Client: What surface does this nanobody cover on its target, a peptidyl-prolyl cis-trans isomerase?

Target: MLNQKVLTIALLSLFTAVSPVQAKSLMETNAAAGTAFMEKNGKLDGVKTTKSGLQYKVIKAGNPDGKKPGSKSKVTVNYEGRHLNGEVFDSSYKRNKPISFKLNRVIKGWTEGLQLMRVGAKYQLFIPPEIGYGTKGAGRAIGPEETLIFDVELLDIN

Starting nanobody: QVQLVQSGGGLVQAGGSLRLSCAASVRELDNYIVGWYRQAPGKQRELVADIRWGDVTSYADSGKGRFTISRDNAKNTVYLQMNRLKPEDTAVYYCHAKESAVLLGPAWGQGTQVTVSS

Folding the sequences together gives this model.
């Protein structure tokens, strides 16, 4: 039986990559895919890398005189989150409803990434697991050690 | 801030059924990721099922085929129908809700005990 208990689901968040021999665990597979993606992506024209390992690309620069949020600012955004295979796991656009939150209440890659943006900007953020969801992932939607892609449009700082 | 009030649960014989309910204080619950975790004694809390925008559902293997999550947006309530219950399903069940995957930490319901006797 292939990978029978391997997908005893990281949604327990805390298992236990009980770590049996099989080809590769989901965690190992995701980590390898993410590392390969980020190495290639970081060399693309327009993609910048920060000290944390965040990569980003400016799609729309925003208002030149616009404010940037601070780490505790409340912001309003549109966004779409995708796995490396292109599948969307969350989208404010598809819900036709921007979302507001404080930047100290989100994953680290967002806290950092939005602080680079001026109001009116749209960035693509490439978030490795260390500043995303780590080894635990998030529910059923995001597995362990996933690297994720977000399109983020900063609509307002409240 | 989202408040979640759970109901249902209790003692049931193996093979029986229960329906858990989770009523939310928000309107537009269909814009939330909502679902259930469970925690058996001595174990870590584990996801059982969730439902997301567009009524996309996901299930842990432990309850797949036996459990059904559904949502009644008019009542701002999410349900977990649990059929063919086993003693291994004995746990405290917690509903949770959050508006976006990027937010740290969901809101949690108060918990409800499910006990399945053999």
């Amino acid at each position: 039986m292939l990978n029978q208990k391997v997908l005893t689901i990281a949604l327990l968040s805390l298992f236990t990559a009980v770590s049996p021999v099989q080809a590769k665990s989901l965690m190992e597979t995701n980590a390898a895919a993410g590392t390969a993606f980020m190495e290639k992506n970081g060399k693309l024209d327009g993609v910048k890398t920060t000290k944390s390992g965040l990569q980003y690309k400016v799609i729309k620069a925003g208002n030149p005189d616009g404010k940037k949020p601070g780490s505790k600012s409340k912001v309003t955004v549109n966004y779409e989150g995708r796995h490396l295979n292109g599948e969307v796991f969350d989208s404010s656009y598809k819900r036709n409803k921007p979302i507001s939150f404080k930047l100290n209440r989100v994953i680290k890659g967002w806290t950092e990434g939005l602080q680079l943006m001026r109001v009116g900007a749209k960035y693509q953020l490439f978030i490795p697991p260390e500043i995303g969801y780590g080894t635990k992932g998030a529910g059923r939607a995001i597995g362990p050690e996933e690297t994720l892609i977000f399109d983020v449009e900063l609509l307002d700082i409240n | 801030q989202v408040q979640l009030v759970q109901s249902g649960g209790g003692l049931v014989q193996a093979g029986g059924s229960l329906r858990l309910s989770c009523a939310a204080s928000v309107r537009e619950l269909d814009n939330y990721i909502v679902g259930w975790y469970r925690q058996a004694p001595g174990k870590q809390r584990e996801l059982v099922a969730d439902i997301r925008w567009g009524d996309v559902t996901s299930y842990a293997d432990s309850g797949k085929g036996r459990f059904t999550i559904s949502r009644d947006n008019a009542k701002n309530t999410v349900y977990l129908q649990m059929n063919r219950l086993k003693p291994e399903d004995t746990a405290v069940y917690y509903c949770h809700a959050k508006e976006s995957a990027v937010l740290l930490g969901p809101a949690w319901g108060q918990g409800t005990q499910v006990t399945v006797s053999s």

Consultant: It covers an aromatic pocket and its charged rim. All structures and shifts in binding discussed here are computed, with no measurement to confirm them. Numbering runs sequentially along each chain, not by an antibody scheme.

The nanobody's CDR3 loop lies among target Tyr79, Phe89, Phe101, Trp110, Tyr133 and Phe150, and pairs its backbone with target Arg105 and Ile107. CDR1, CDR2 and the framework meet the rim at target Lys94, Arg95, Lys97 and Arg140.

Client: How does the first trial, Ala101Tyr in CDR3, fare?

Consultant: It ranks higher and becomes the parent, the design on which further edits are made. Alanine touches target Phe89 and hydrogen-bonds through its backbone to Asp90 and Tyr133. Tyrosine keeps all this and also rests against target Asp90, Ala141 and Ile142, probably filling space that alanine leaves empty. Binder Arg52 gains a hydrogen bond to the target's Phe89 backbone.

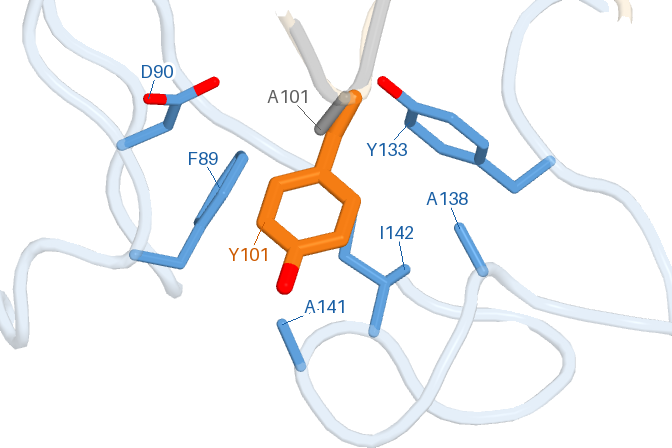
Ala101Tyr, with the old side chain gray, the new one orange, and target residues including Phe89, Asp90 and Ile142 blue. Only one of the repeated predictions is pictured each time, with dashes for its possible hydrogen bonds; the description keeps to bonds found in a majority of the models.

Client: What about Arg52Pro and Tyr59His in CDR2, with Tyr101His?

Consultant: The predicted effect is neutral, so the parent stays. Binder positions 52 and 59 lose their hydrogen bonds to target Phe89 and Arg140, while His101 reproduces tyrosine's contacts. Those bonds may be dispensable, though the edits could offset one another.

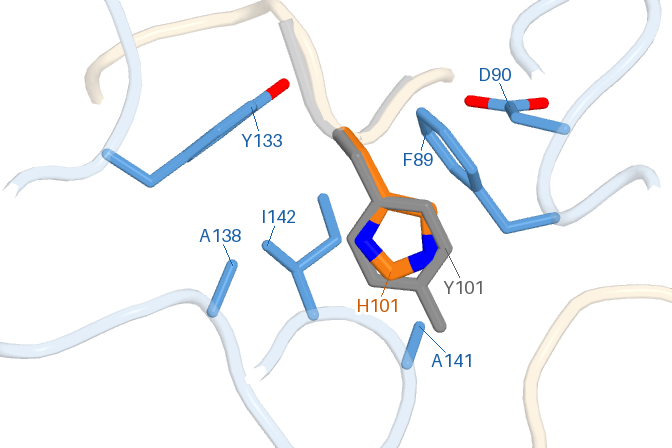
Tyr101His beside target Phe89, Asp90, Ala141 and Ile142.

Client: And Val34Leu in CDR1?

Consultant: It ranks level with the parent and is not kept. Neither side chain has a lasting contact with the target. A backbone hydrogen bond from binder Val102 to target Tyr133 disappears at no apparent cost.

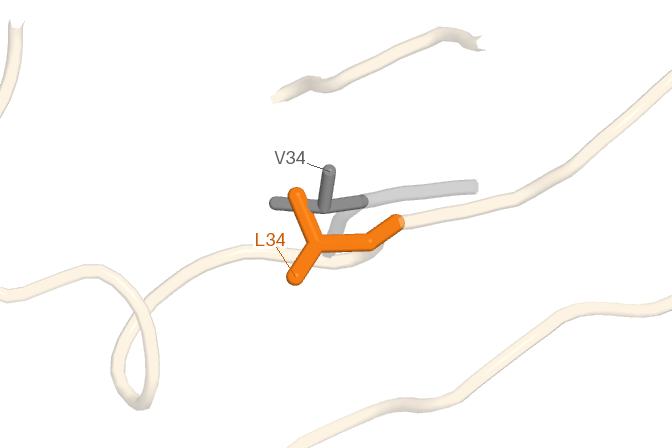
Val34Leu, with no target residue near enough to draw.

Client: What does Ser58Gly do in CDR2?

Consultant: Expected affinity is about the same, and the parent stands. Serine lies against target Arg140, whereas glycine only grazes it, suggesting that this contact contributes little.

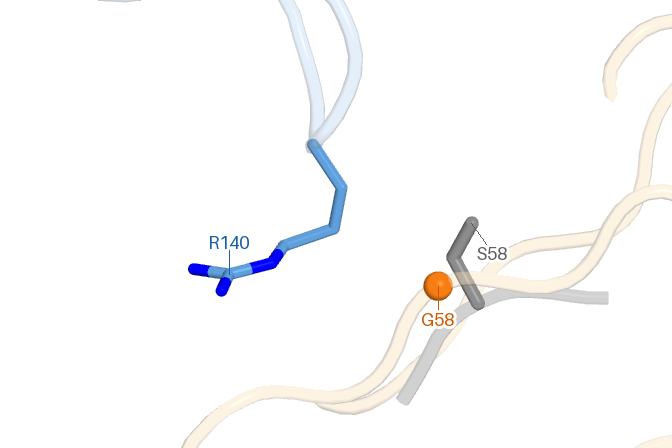
Ser58Gly beside target Arg140.

Client: And next door, Tyr59Leu?

Consultant: This is an equivalent predicted binder, so tyrosine stays. The hydrogen bond to target Arg140 comes from the binder's backbone, which leucine supplies equally well. Binder Val102 again loses its bond to target Tyr133.

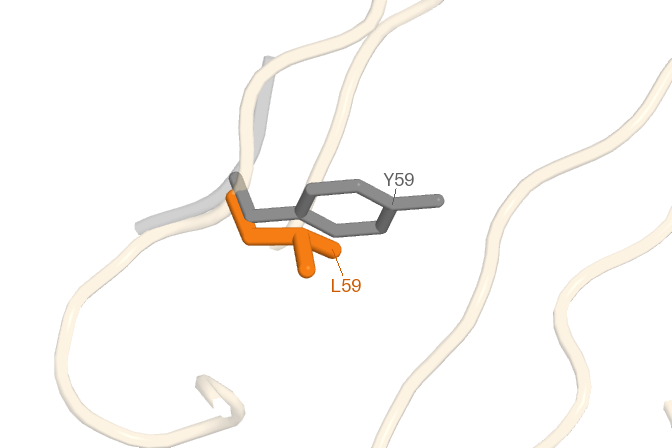
Tyr59Leu, with no target residue within drawing range.

Client: Suppose Arg52Leu comes with Ser100Ala and Leu104Phe in CDR3?

Consultant: The predicted effect is strongly negative. In the parent, Arg52 bonds to target Phe89, Ser100 bonds to target Tyr79 and Asp90, and Leu104 lies along target Arg105, Val106 and Ile107. The edits remove two polar side chains and enlarge a hydrophobic one. The variant cannot be placed reliably, so its contacts are unknown, and no single edit takes the blame.

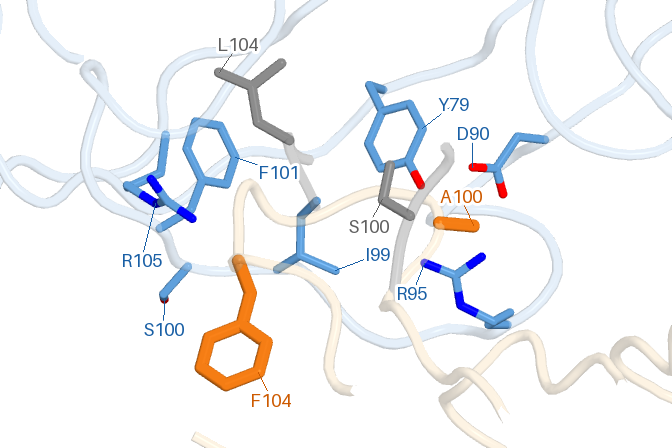
Leu104Phe and Ser100Ala laid onto the parent's pose, near target Tyr79, Asp90 and Arg105.

Client: What happens with Tyr101Asn alone?

Consultant: It is expected to reduce affinity sharply, and no dependable binding arrangement emerges. Small, polar asparagine probably cannot replace the ring's broad contact with target Phe89, Ala141 and Ile142. Since the still smaller alanine does sit there, polarity may matter as well as size.

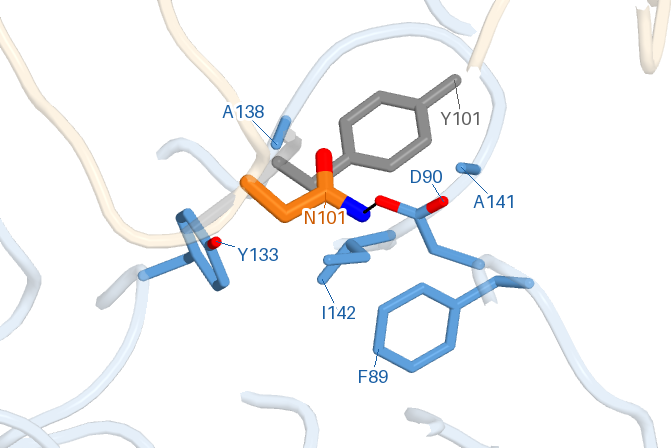
Tyr101Asn among target Phe89, Asp90, Ala141 and Ile142.

Client: How about Trp53Gln in CDR2, with Ser100Trp and Tyr101Trp?

Consultant: That ranks far lower, and its placement is uncertain. Binder position 53 gives up the ring that leans on target Lys94 and Arg95, while two adjacent tryptophans may overcrowd the pocket. These effects cannot be separated.

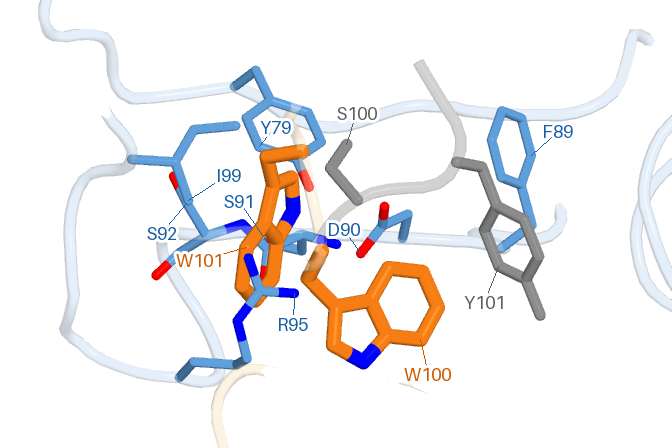
Tyr101Trp and Ser100Trp superimposed on the parent's pose, near target Tyr79, Phe89 and Asp90.

Client: And Val102Tyr, Leu103Val and Leu104Arg, all in CDR3?

Consultant: They make a much poorer predicted binder. The parent's Val102 reaches target Trp110 and Phe150, its Leu103 meets target Phe101, and its Leu104 follows the loop around target Val106. Added bulk and charge plausibly disrupt this hydrophobic fit, but there is no trustworthy structure to show how.

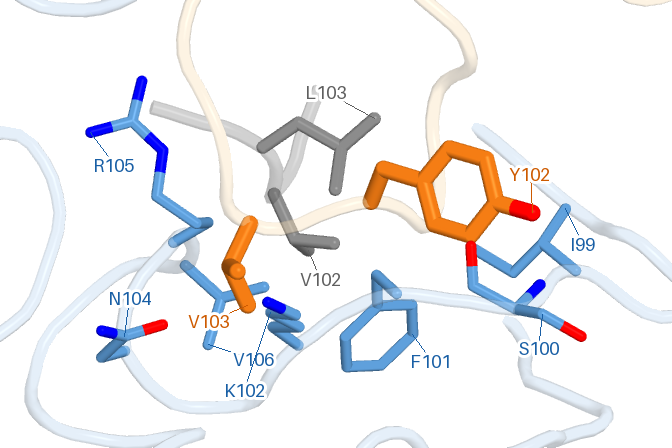
Val102Tyr and Leu103Val laid onto the parent's pose, near target Phe101, Arg105 and Val106.

Client: What does Leu103Phe do by itself?

Consultant: The ranking hardly moves, and leucine is retained. Phenylalanine keeps the contact with target Phe101 and adds Ile99 and Val106. There seems to be room for a ring, but touching more residues brings no predicted benefit.

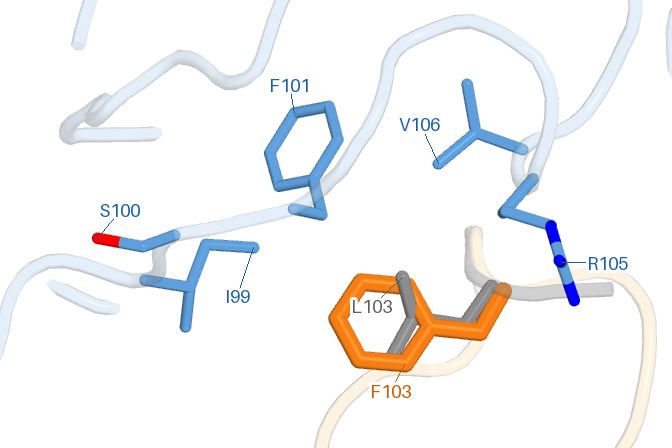
Leu103Phe against target Ile99, Phe101 and Val106.

Client: What of Glu28Arg in CDR1, with Ser58Pro and Tyr101His?

Consultant: Together they are expected to reduce affinity greatly, and the variant's position on the target is unresolved. Binder Glu28 forms a salt bridge with target Lys97, which arginine could turn into repulsion. Proline might distort the binder's backbone near target Arg140. His101 is tolerated in the earlier combination, making it a weaker suspect.

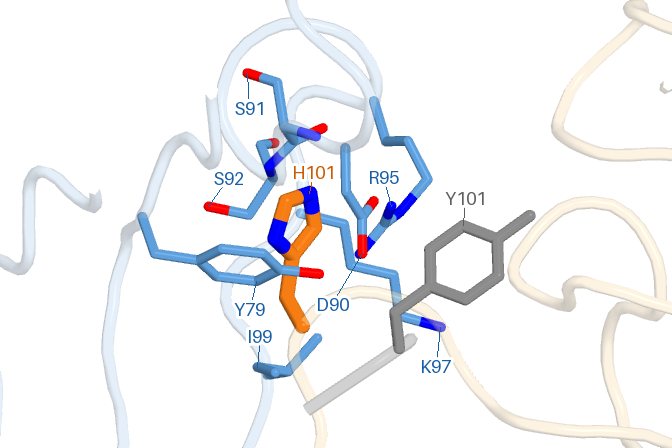
Tyr101His superimposed on the parent's pose, with target Tyr79, Asp90 and Arg95.

Client: And Ser58Gly combined with Gly105Glu and Pro106Gly in CDR3?

Consultant: The predicted effect is strongly positive, and this becomes the parent. Gly58 only brushes target Arg140, and binder positions 105 and 106 have no stable target contact before or after. Elsewhere, binder Ser100 and Val102 now press against target Phe101, while Ser100 loses its bond to target Asp90.

Because Ser58Gly alone is neutral, the CDR3 edits or the combination probably account for the gain. Replacing a rigid proline and shifting the flexible glycine may let the loop settle better.

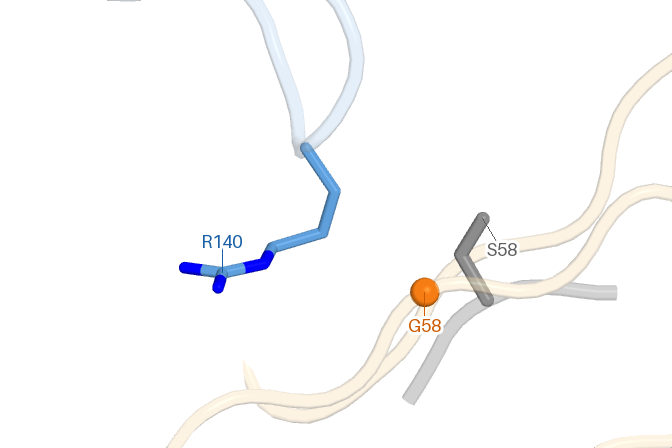
Ser58Gly next to target Arg140.

Client: What follows from Glu99Asp in CDR3?

Consultant: It ranks lower than the new parent. Glutamate lies against target Ile99, while the shorter aspartate instead bonds through its backbone to target Arg95. Binder Glu105 gains a salt bridge with target Arg105, but binder Ser100 and Val102 come away from target Phe101. The lost packing seems to outweigh the new polar contacts.

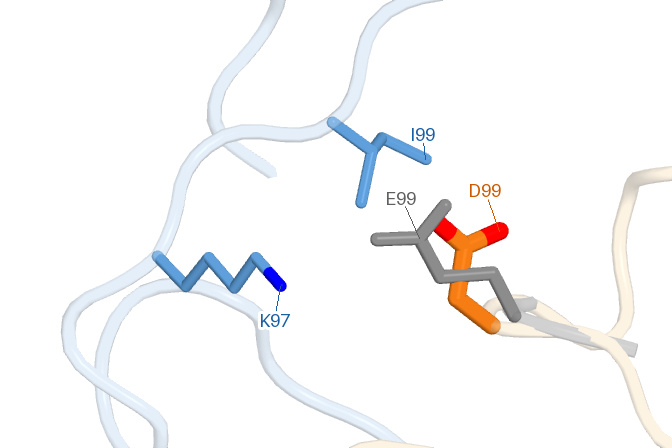
Glu99Asp near target Lys97 and Ile99.

Client: And Asp50Arg in CDR2?

Consultant: It is a far poorer predicted binder. Aspartate nestles against target Arg140 and hydrogen-bonds to its backbone. Arginine merely skims Arg140 and Ala141, probably being too long and wrongly charged for the spot. Binder Ser100 regains its bond to target Asp90, but Arg52 loses its bond to target Phe89, and Tyr101 parts from target Ala138 and Ile142.

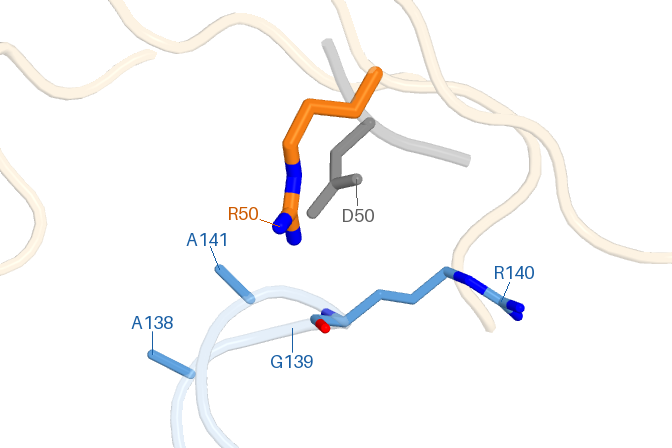
Asp50Arg beside target Ala138, Gly139, Arg140 and Ala141.

Client: How do Asp50Glu, Arg52Tyr and Ser100Arg fare together?

Consultant: They rank much lower. Glu50 keeps the bond to target Arg140 but not the packing, and Tyr52 trades target Phe89 for bonds to Asp90 and Arg95. Arg100 still bonds to target Tyr79 but brings its positive charge close to target Arg95, and binder positions 100 and 102 both leave target Phe101. Repulsion and lost packing are plausible causes, though no edit is isolated.

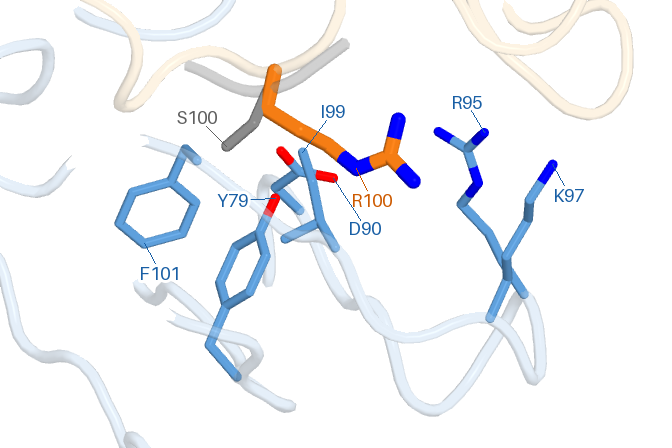
Ser100Arg among target Tyr79, Arg95, Ile99 and Phe101.

Client: Which design is best overall?

Consultant: The one carrying Ser58Gly, Ala101Tyr, Gly105Glu and Pro106Gly. It ranks far higher than the start, and its interface is predicted with confidence.

Final nanobody: QVQLVQSGGGLVQAGGSLRLSCAASVRELDNYIVGWYRQAPGKQRELVADIRWGDVTGYADSGKGRFTISRDNAKNTVYLQMNRLKPEDTAVYYCHAKESYVLLEGAWGQGTQVTVSS

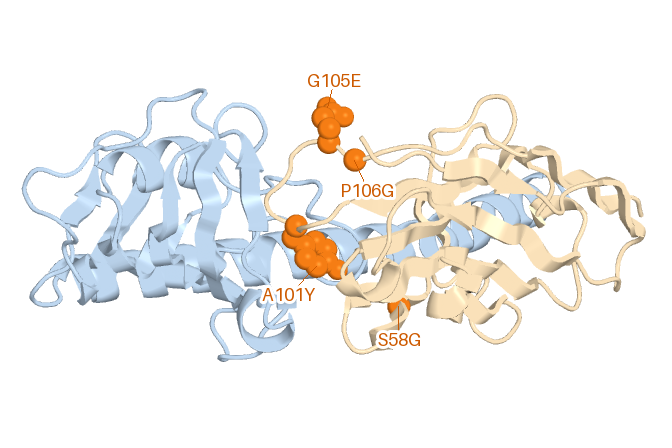
The final complex, with the target pale blue, the binder pale orange and side chains that differ from the start as orange spheres.

Client: So what does this target want from a binder?

Consultant: The predictions favor a CDR3 with small, polar Ser100 by target Tyr79 and a tyrosine ring at 101 against target Phe89 and Ile142. They favor hydrophobic residues at 102 to 104, covering target Phe101, Val106, Trp110 and Phe150, with leucine or phenylalanine serving at 103. Binder Glu105 and Gly106, alongside Gly58, appear to support that fit indirectly.

At the rim, they favor binder Asp50 by target Arg140 and Glu99 by target Ile99. Binder Glu28 and Trp53 look worth keeping, although that evidence comes only from combined edits. They disfavor asparagine at 101, aspartate at 99 and arginine at 50, and, less certainly, bulky residues at 100 or 102 and further positive charge facing the target's basic rim.